# Shaping a nanobody against COX assembly mitochondrial protein

The target is COX assembly mitochondrial protein from jawed vertebrates, or possibly one domain of it. The site is a mostly helical surface with an adjoining loop.

Target sequence: MEPPPGTAEEPELRHVEKDVLIPKIMREKARELCSDKVQAFTKCCQESGFLMIVKCQQENAALKECLTTYYNDPAFYEECKIEYLKEREEFRATGIPAKQRQQKLPTSM

Starting nanobody (VHH): EVQLVESGGGLVQPGGSLRLSCAASGGTISDSNMGWFRQAPGKEREFVAAILVSYEVTAYADSVKGRFTISADNSKNTAYLQMNSLKPEDTAVYYCAKKDSSGNEDWGQGTLVTVSS

Backbone model:
């Protein structure tokens, strides 16, 4: 009857957290860490037109290899999990989603 | 055999929006690259957007960046192209393409988008 509010030492994750939310953070961070390969792939797609996939096979493979290296890294998973849990605790405390707390940088002007 | 069916094309005024869909059958999109290409009359087919579906990495032609958004929905096995702030030069037949890890390419039949006042 009396819930232990806010005292849980975290190891418990909901299904959506483990299978959707944390992997989303992993994908976002991996794209940043592999940004040079994202840019090379994008440039190749822009230049190749109709035959993008045939001409860009090296760039595609390098990008996928870079991303997959991070996705299979248990230390990287733990880093993203810690970030997710931090965002979750800030939301529980403020009621403000992480997307709303991160304002656009003034440099976009 | 993989089949791709585009839909959502039509006539729209400049500044308007359309959402194109590319439904795949005979194979899943989750392990593939999906792309959109377009061909205006008398011009060569050109790249518009691509997504590496399982990685959620996107690439865009400079002419559409900021106006178009490619996305994918694995549960519906469908890729999308949200086209905003449409211009007359966006008028073209839009084709969806899928490339799997073996290098096989599949193309849709195309859907016509006309941007005209």
């Amino acid at each position: 009857m009396e819930p232990p509010p806010g005292t849980a030492e975290e190891p418990e994750l909901r299904h959506v957290e483990k299978d959707v939310l944390i992997p989303k953070i992993m994908r976002e961070k991996a794209r940043e860490l592999c940004s040079d390969k994202v840019q090379a792939f994008t440039k190749c797609c822009q230049e190749s037109g109709f035959l993008m996939i045939v001409k860009c096979q090296q760039e595609n493979a390098a990008l996928k290899e870079c991303l997959t290296t991070y996705y299979n890294d248990p230390a990287f998973y733990e880093e993203c999990k810690i970030e997710y849990l931090k965002e979750r605790e800030e939301f529980r405390a403020t009621g403000i989603p992480a997307k709303q707390r991160q304002q656009k940088l003034p440099t976009s002007m | 055999e993989v089949q791709l069916v585009e839909s959502g094309g039509g006539l729209v005024q400049p500044g308007g929006s359309l959402r194109l869909s590319c439904a795949a059958s005979g194979g899943t999109i989750s392990d593939s690259n999906m792309g959109w290409f377009r061909q205006a009359p008398g011009k060569e087919r050109e790249f518009v957007a691509a997504i590496l579906v399982s990685y959620e990495v996107t690439a865009y032609a400079d002419s559409v960046k900021g106006r178009f958004t490619i996305s994918a929905d694995n549960s519906k096995n469908t890729a999308y192209l949200q086209m905003n702030s449409l211009k007359p030069e966006d008028t073209a037949v839009y084709y969806c393409a899928k490339k799997d890890s073996s290098g096989n390419e599949d193309w849709g039949q195309g859907t016509l988008v006309t941007v005209s006042s």

At the site, the target offers hydrophobic residues such as F41, F50, M52, I53, L63 and L67, alongside positively charged R27, R31 and K64. Numbering runs sequentially along each chain, not by an antibody scheme, and every change is in the binder. Structures and shifts in binding all come from a computer model, with nothing measured.

## Trial 1

Q: What happens with Y to S at position 55, in CDR2, and K to I at position 99, in CDR3?

A: The variant scores far below the starting design. Binder Y55 lies against target K64, L67 and Y71 and hydrogen-bonds to T68, while binder K99 bonds to the backbone of target I53. Losing both ring and amine may remove two anchors, but the variant cannot be placed reliably, so its contacts are unknown.

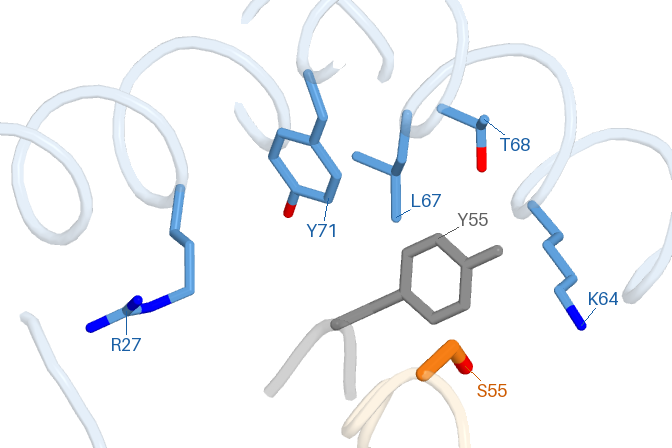
Y to S at position 55, with the old side chain gray, the new one orange, and target R27, K64, L67, T68 and Y71 blue. In every panel, a dashed line is a polar contact in that particular model; the discussion ignores those that don't recur across predictions.

## Trial 2

Q: How about A to R at position 50 and Y to F at position 55, both in CDR2?

A: Binding is much less likely, by the model, and no dependable pose emerges. Phenylalanine keeps the ring but lacks the hydroxyl that probably bonds to target T68. Binder A50 has no consistent target contact, yet a long, charged arginine could crowd its neighbours. Either change could be responsible.

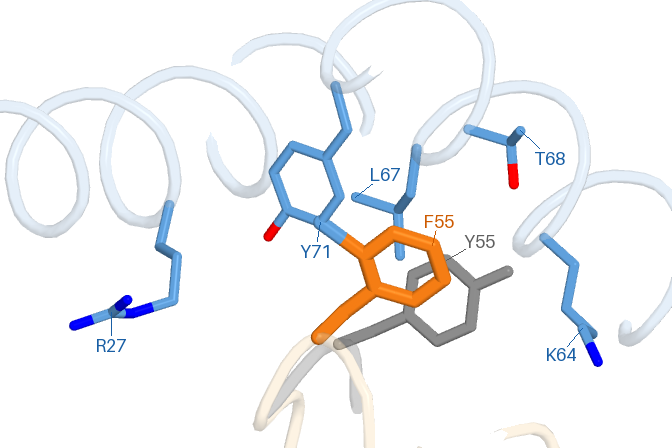
Y to F at position 55, near target L67, T68 and Y71.

## Trial 3

Q: Suppose N to T at position 33, in CDR1, accompanies Y to S at position 55?

A: This pair lands far below the start, with its placement uncertain. Binder N33 hydrogen-bonds to target N60 and K64, which the shorter threonine may not reach. Serine again removes the ring at 55.

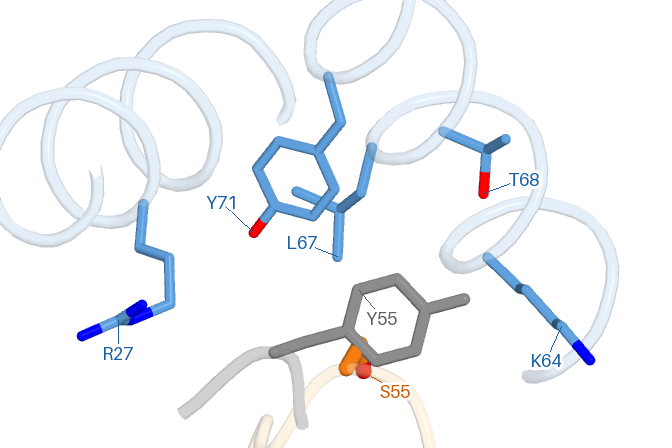
Y to S at position 55, beside target K64, L67 and Y71.

## Trial 4

Q: What follows from Y to H at position 55 and V to R at position 57, also in CDR2?

A: The model finds the variant far less likely to bind and cannot settle on a pose. Binder V57 rests against target R31 and V38, so arginine might bring both excess bulk and charge repulsion. Histidine offers target L67 a smaller, more polar ring.

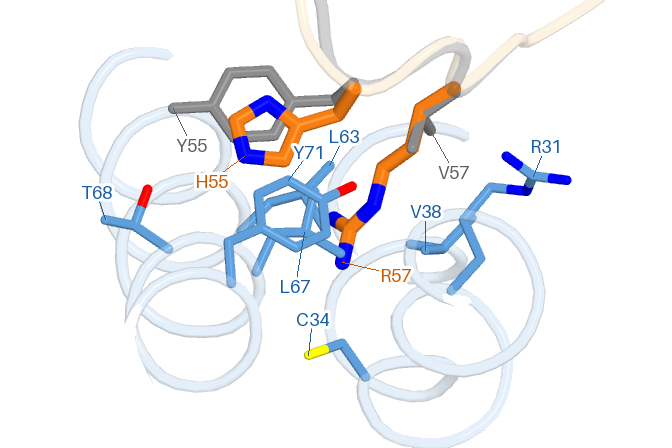
Y to H at position 55 and V to R at position 57, overlaid on the earlier pose near target R31, V38 and L67.

## Trial 5

Q: Staying in CDR2, what about L to S at position 52 and S to Y at position 54?

A: The design scores far below the start and lacks a reliable pose. Binder L52 meets target F41, L63 and K64, a largely nonpolar surface that serine would probably cover poorly. Binder S54 only grazes target R27, and tyrosine may not fit there.

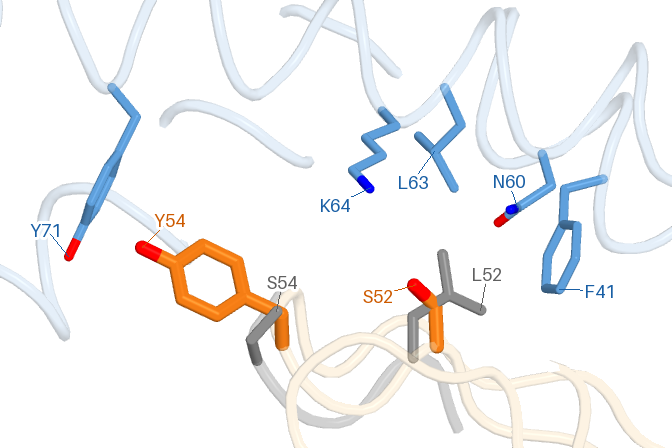
L to S at position 52 and S to Y at position 54, with target F41, L63 and K64.

## Trial 6

Q: How do V to I at position 57 and E to L at position 105, in CDR3, fare?

A: Together they score above the start, and both are carried forward. Isoleucine keeps valine's contacts with target R31 and V38 and also reaches L63 and L67. Leucine touches target I53 as glutamate does, but is plausibly a better partner for that oily side chain. Binder F47 loses contact with target Q46, and binder K99 stops resting against target I53. Neither change can take sole credit.

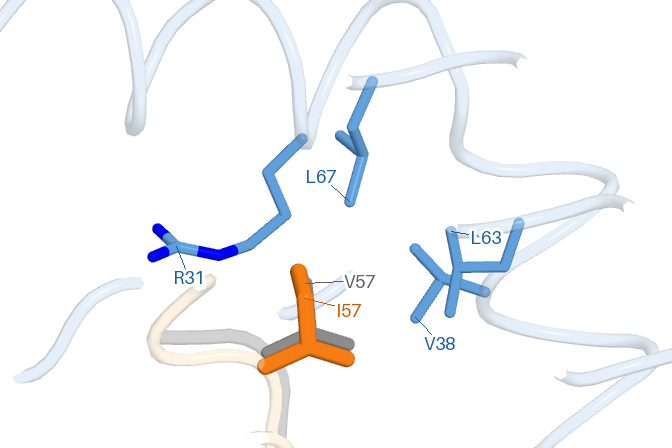
V to I at position 57, among target R31, V38, L63 and L67.

## Trial 7

Q: What comes of Y to K at position 55 with I to Y at position 57?

A: It falls far below the best design so far, without a trustworthy pose. Lysine would put a positive charge beside target K64, and tyrosine may be too large for the space between target V38, L63 and L67.

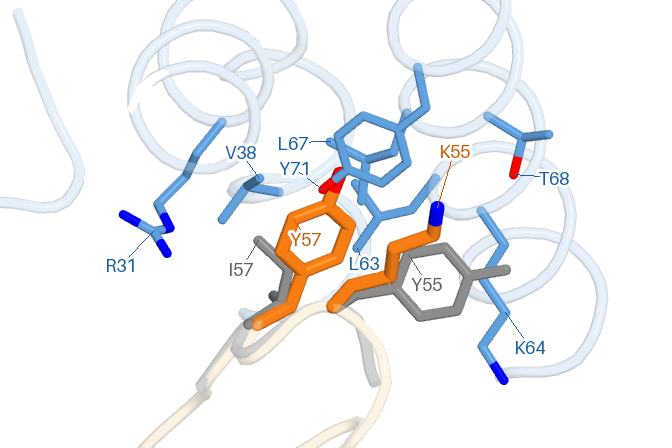
Y to K at position 55 and I to Y at position 57, overlaid on the earlier pose near target V38, K64 and L67.

## Trial 8

Q: And Y to Q at position 55 with A to V at position 97, in CDR3?

A: Predicted binding becomes much less likely. Flexible, polar glutamine may be a poor substitute for a ring lying against target L67 and Y71. Binder A97 just brushes target I53, and with the pose unresolved, valine's part is unclear.

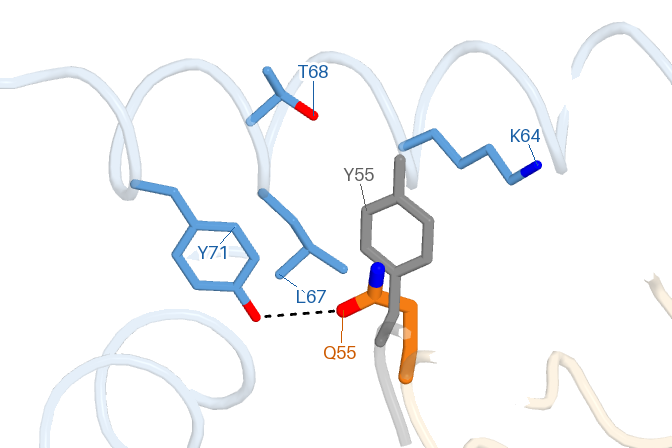
Y to Q at position 55, facing target K64, L67 and Y71.

## Trial 9

Q: Where do Y to D at position 55 and I to V at position 57 leave the design?

A: It scores about level with the best design so far, and neither change is kept. Aspartate still touches target K64 and L67, forms a salt bridge with K64, and makes a hydrogen bond to Y71 and a backbone one to R31. Valine gives up target L67, and binder N33 loses its bonds to target N60 and K64. The gains and losses may cancel.

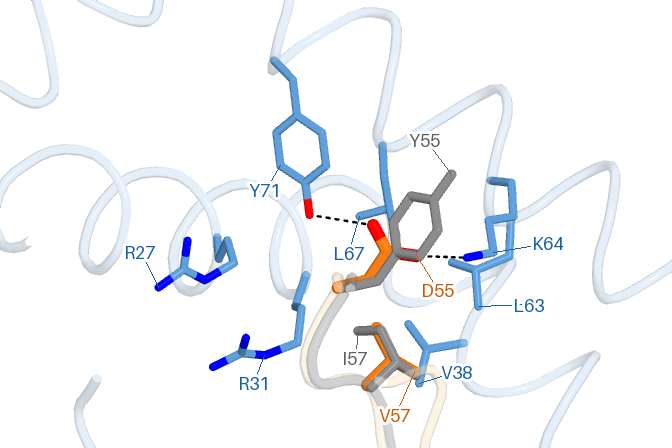
Y to D at position 55 and I to V at position 57, with target R31, V38, K64 and Y71.

## Trial 10

Q: What if Y to L at position 55 comes with E to G at position 56?

A: The score drops far below the best design so far, and the placement is uncertain. Binder E56 forms a salt bridge with target R27. Glycine removes that charge and may loosen CDR2, while leucine lacks tyrosine's flat face.

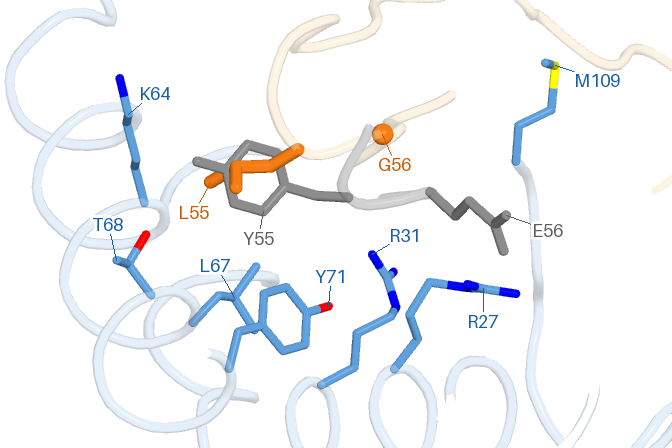
Y to L at position 55 and E to G at position 56, near target R27, R31 and Y71.

## Trial 11

Q: What about two tyrosines, N to Y at position 33 and A to Y at position 59?

A: By the model, this variant is far less likely to bind, and it has no clear pose. Binder A59, in CDR2, sits against target F41 and T42, where a large ring could clash. The bonds from binder N33 to target N60 and K64 may also be missed.

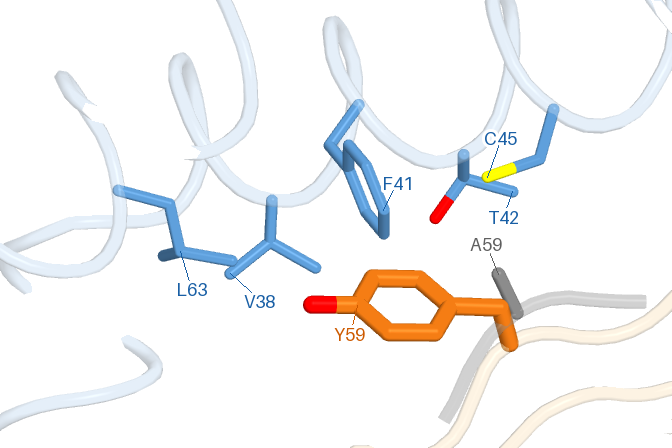
A to Y at position 59, beside target V38, F41 and T42.

## Trial 12

Q: How does Y to M at position 55 do alongside A to D at position 97?

A: It scores far below the best design so far and cannot be positioned with confidence. Methionine offers target L67 and Y71 a hydrophobic chain but no ring. Aspartate might bury an unpaired charge near target I53.

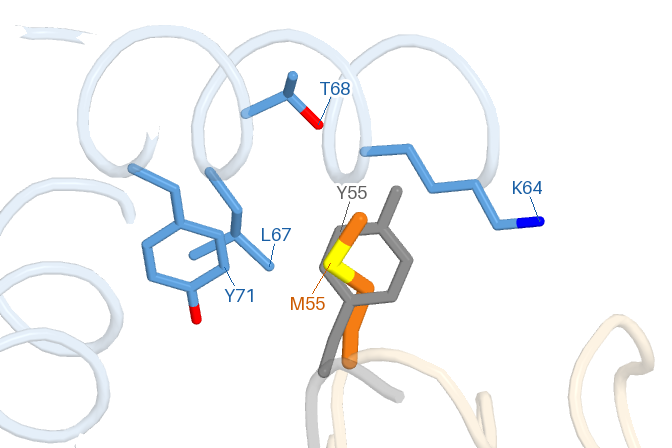
Y to M at position 55, near target K64, L67 and Y71.

## Trial 13

Q: What results from N to S at position 33 and Y to L at position 55?

A: The model rates binding much less likely and gives no firm pose. Both original residues contact target K64, so replacing them together may weaken the hold on that helix.

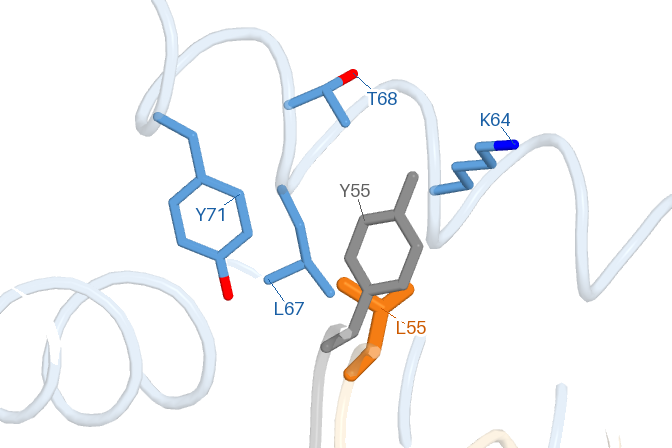
Y to L at position 55, with target K64, L67, T68 and Y71.

## Trial 14

Q: Suppose I to V at position 57 is paired with K to Y at position 99?

A: This scores above the best design so far and replaces it. Tyrosine trades lysine's hydrogen bond to the backbone of target I53 for contact with target M52 and I53. Valine keeps target R31 and V38 but lets go of L63 and L67. Covering the hydrophobic pair with a ring may outweigh that loss, though the changes are not tested separately.

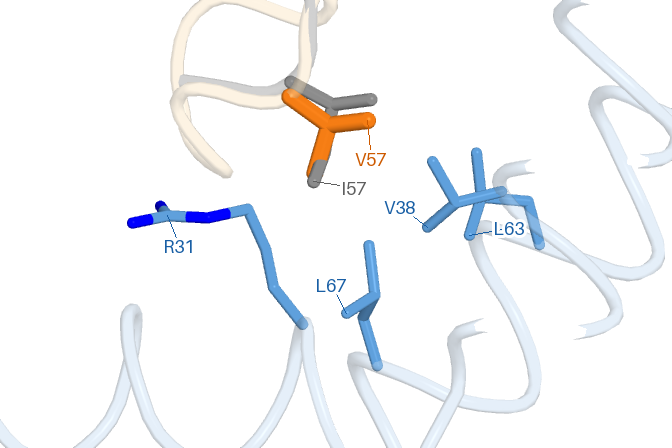
I to V at position 57, among target R31, V38, L63 and L67.

## Trial 15

Q: In CDR1, what do N to W at position 33 and G to Y at position 35 do?

A: They make binding more likely, by the model, and both are kept. Tryptophan exchanges asparagine's hydrogen bond to target K64 for one to N60, and lies against target F41, N60 and L63. Where glycine makes no lasting contact, tyrosine reaches target M52 and I53. The rings seem to fill unused space.

Elsewhere, binder Y99 gains a hydrogen bond to target Q57, while binder L52 loses target F41 and L63. Binder Y55 gains a backbone bond to target R31 and loses its bond to T68.

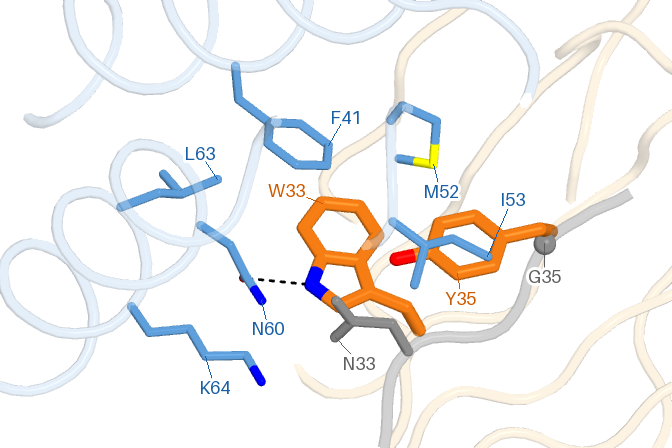
N to W at position 33 and G to Y at position 35, with target F41, M52, I53 and N60.

## Trial 16

Q: What happens with S to T at position 54 and Y to E at position 55?

A: The variant scores below the best design so far. Threonine turns a glancing contact with target R27 into a backbone hydrogen bond. Glutamate keeps tyrosine's contacts with target R31, L67 and Y71 but loses R27. It forms no salt bridge, so its charge may go uncompensated.

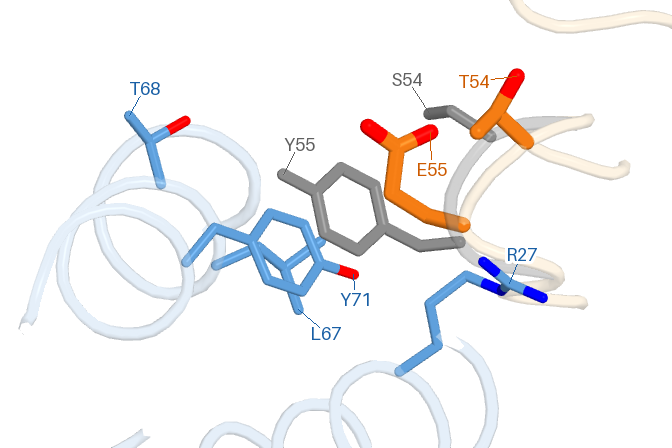
S to T at position 54 and Y to E at position 55, near target R27, L67 and Y71.

## Trial 17

Q: How about Y to G at position 35 with Y to L at position 55?

A: The pair scores far below the best design so far, with no reliable pose. One ring covers target M52 and I53, the other target R27, L67 and Y71, so removing both probably weakens two separate patches.

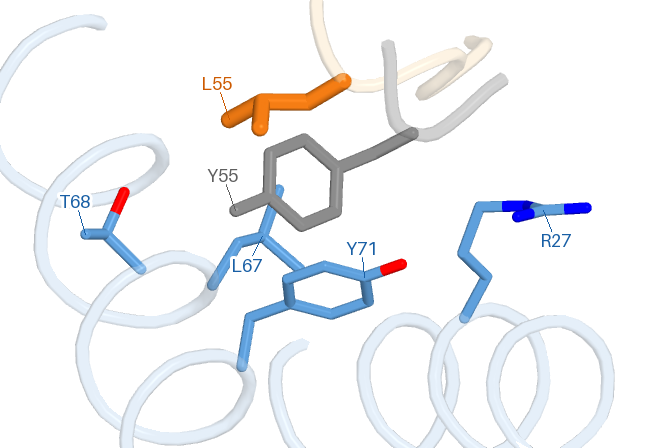
Y to L at position 55, beside target R27, L67 and Y71.

## The resulting design

The best design overall comes from trial 15 and scores far above the start. It carries N to W at position 33, G to Y at position 35, K to Y at position 99 and E to L at position 105, and its interface is predicted with confidence.

Final sequence: EVQLVESGGGLVQPGGSLRLSCAASGGTISDSWMYWFRQAPGKEREFVAAILVSYEVTAYADSVKGRFTISADNSKNTAYLQMNSLKPEDTAVYYCAKYDSSGNLDWGQGTLVTVSS

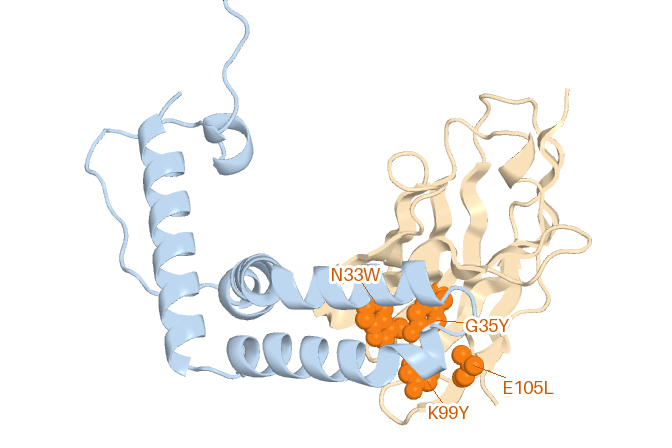
The final complex, with the target pale blue, the binder pale orange and side chains that differ from the start as orange spheres.

## What this target wants

Because changes come in pairs, preferences at single positions are inferences. The predictions favor broad hydrophobic cover. Binder Y35, Y99 and L105 gather around target I53, framework residues F37, R45, F47 and W107 meet the target's G49 and F50 loop, and binder W33 spans target F41, N60 and L63. Binder Y60 and D62 add hydrogen bonds to target Q46.

In CDR2, the predictions favor keeping leucine at 52, tyrosine at 55, valine or isoleucine at 57 and small alanine at 59. Among variants replacing binder Y55, only the one with aspartate, salt-bridged to target K64, holds level. The predictions argue against other replacements for that ring, bulky side chains at 57 or 59, and new charges at 50 or 97.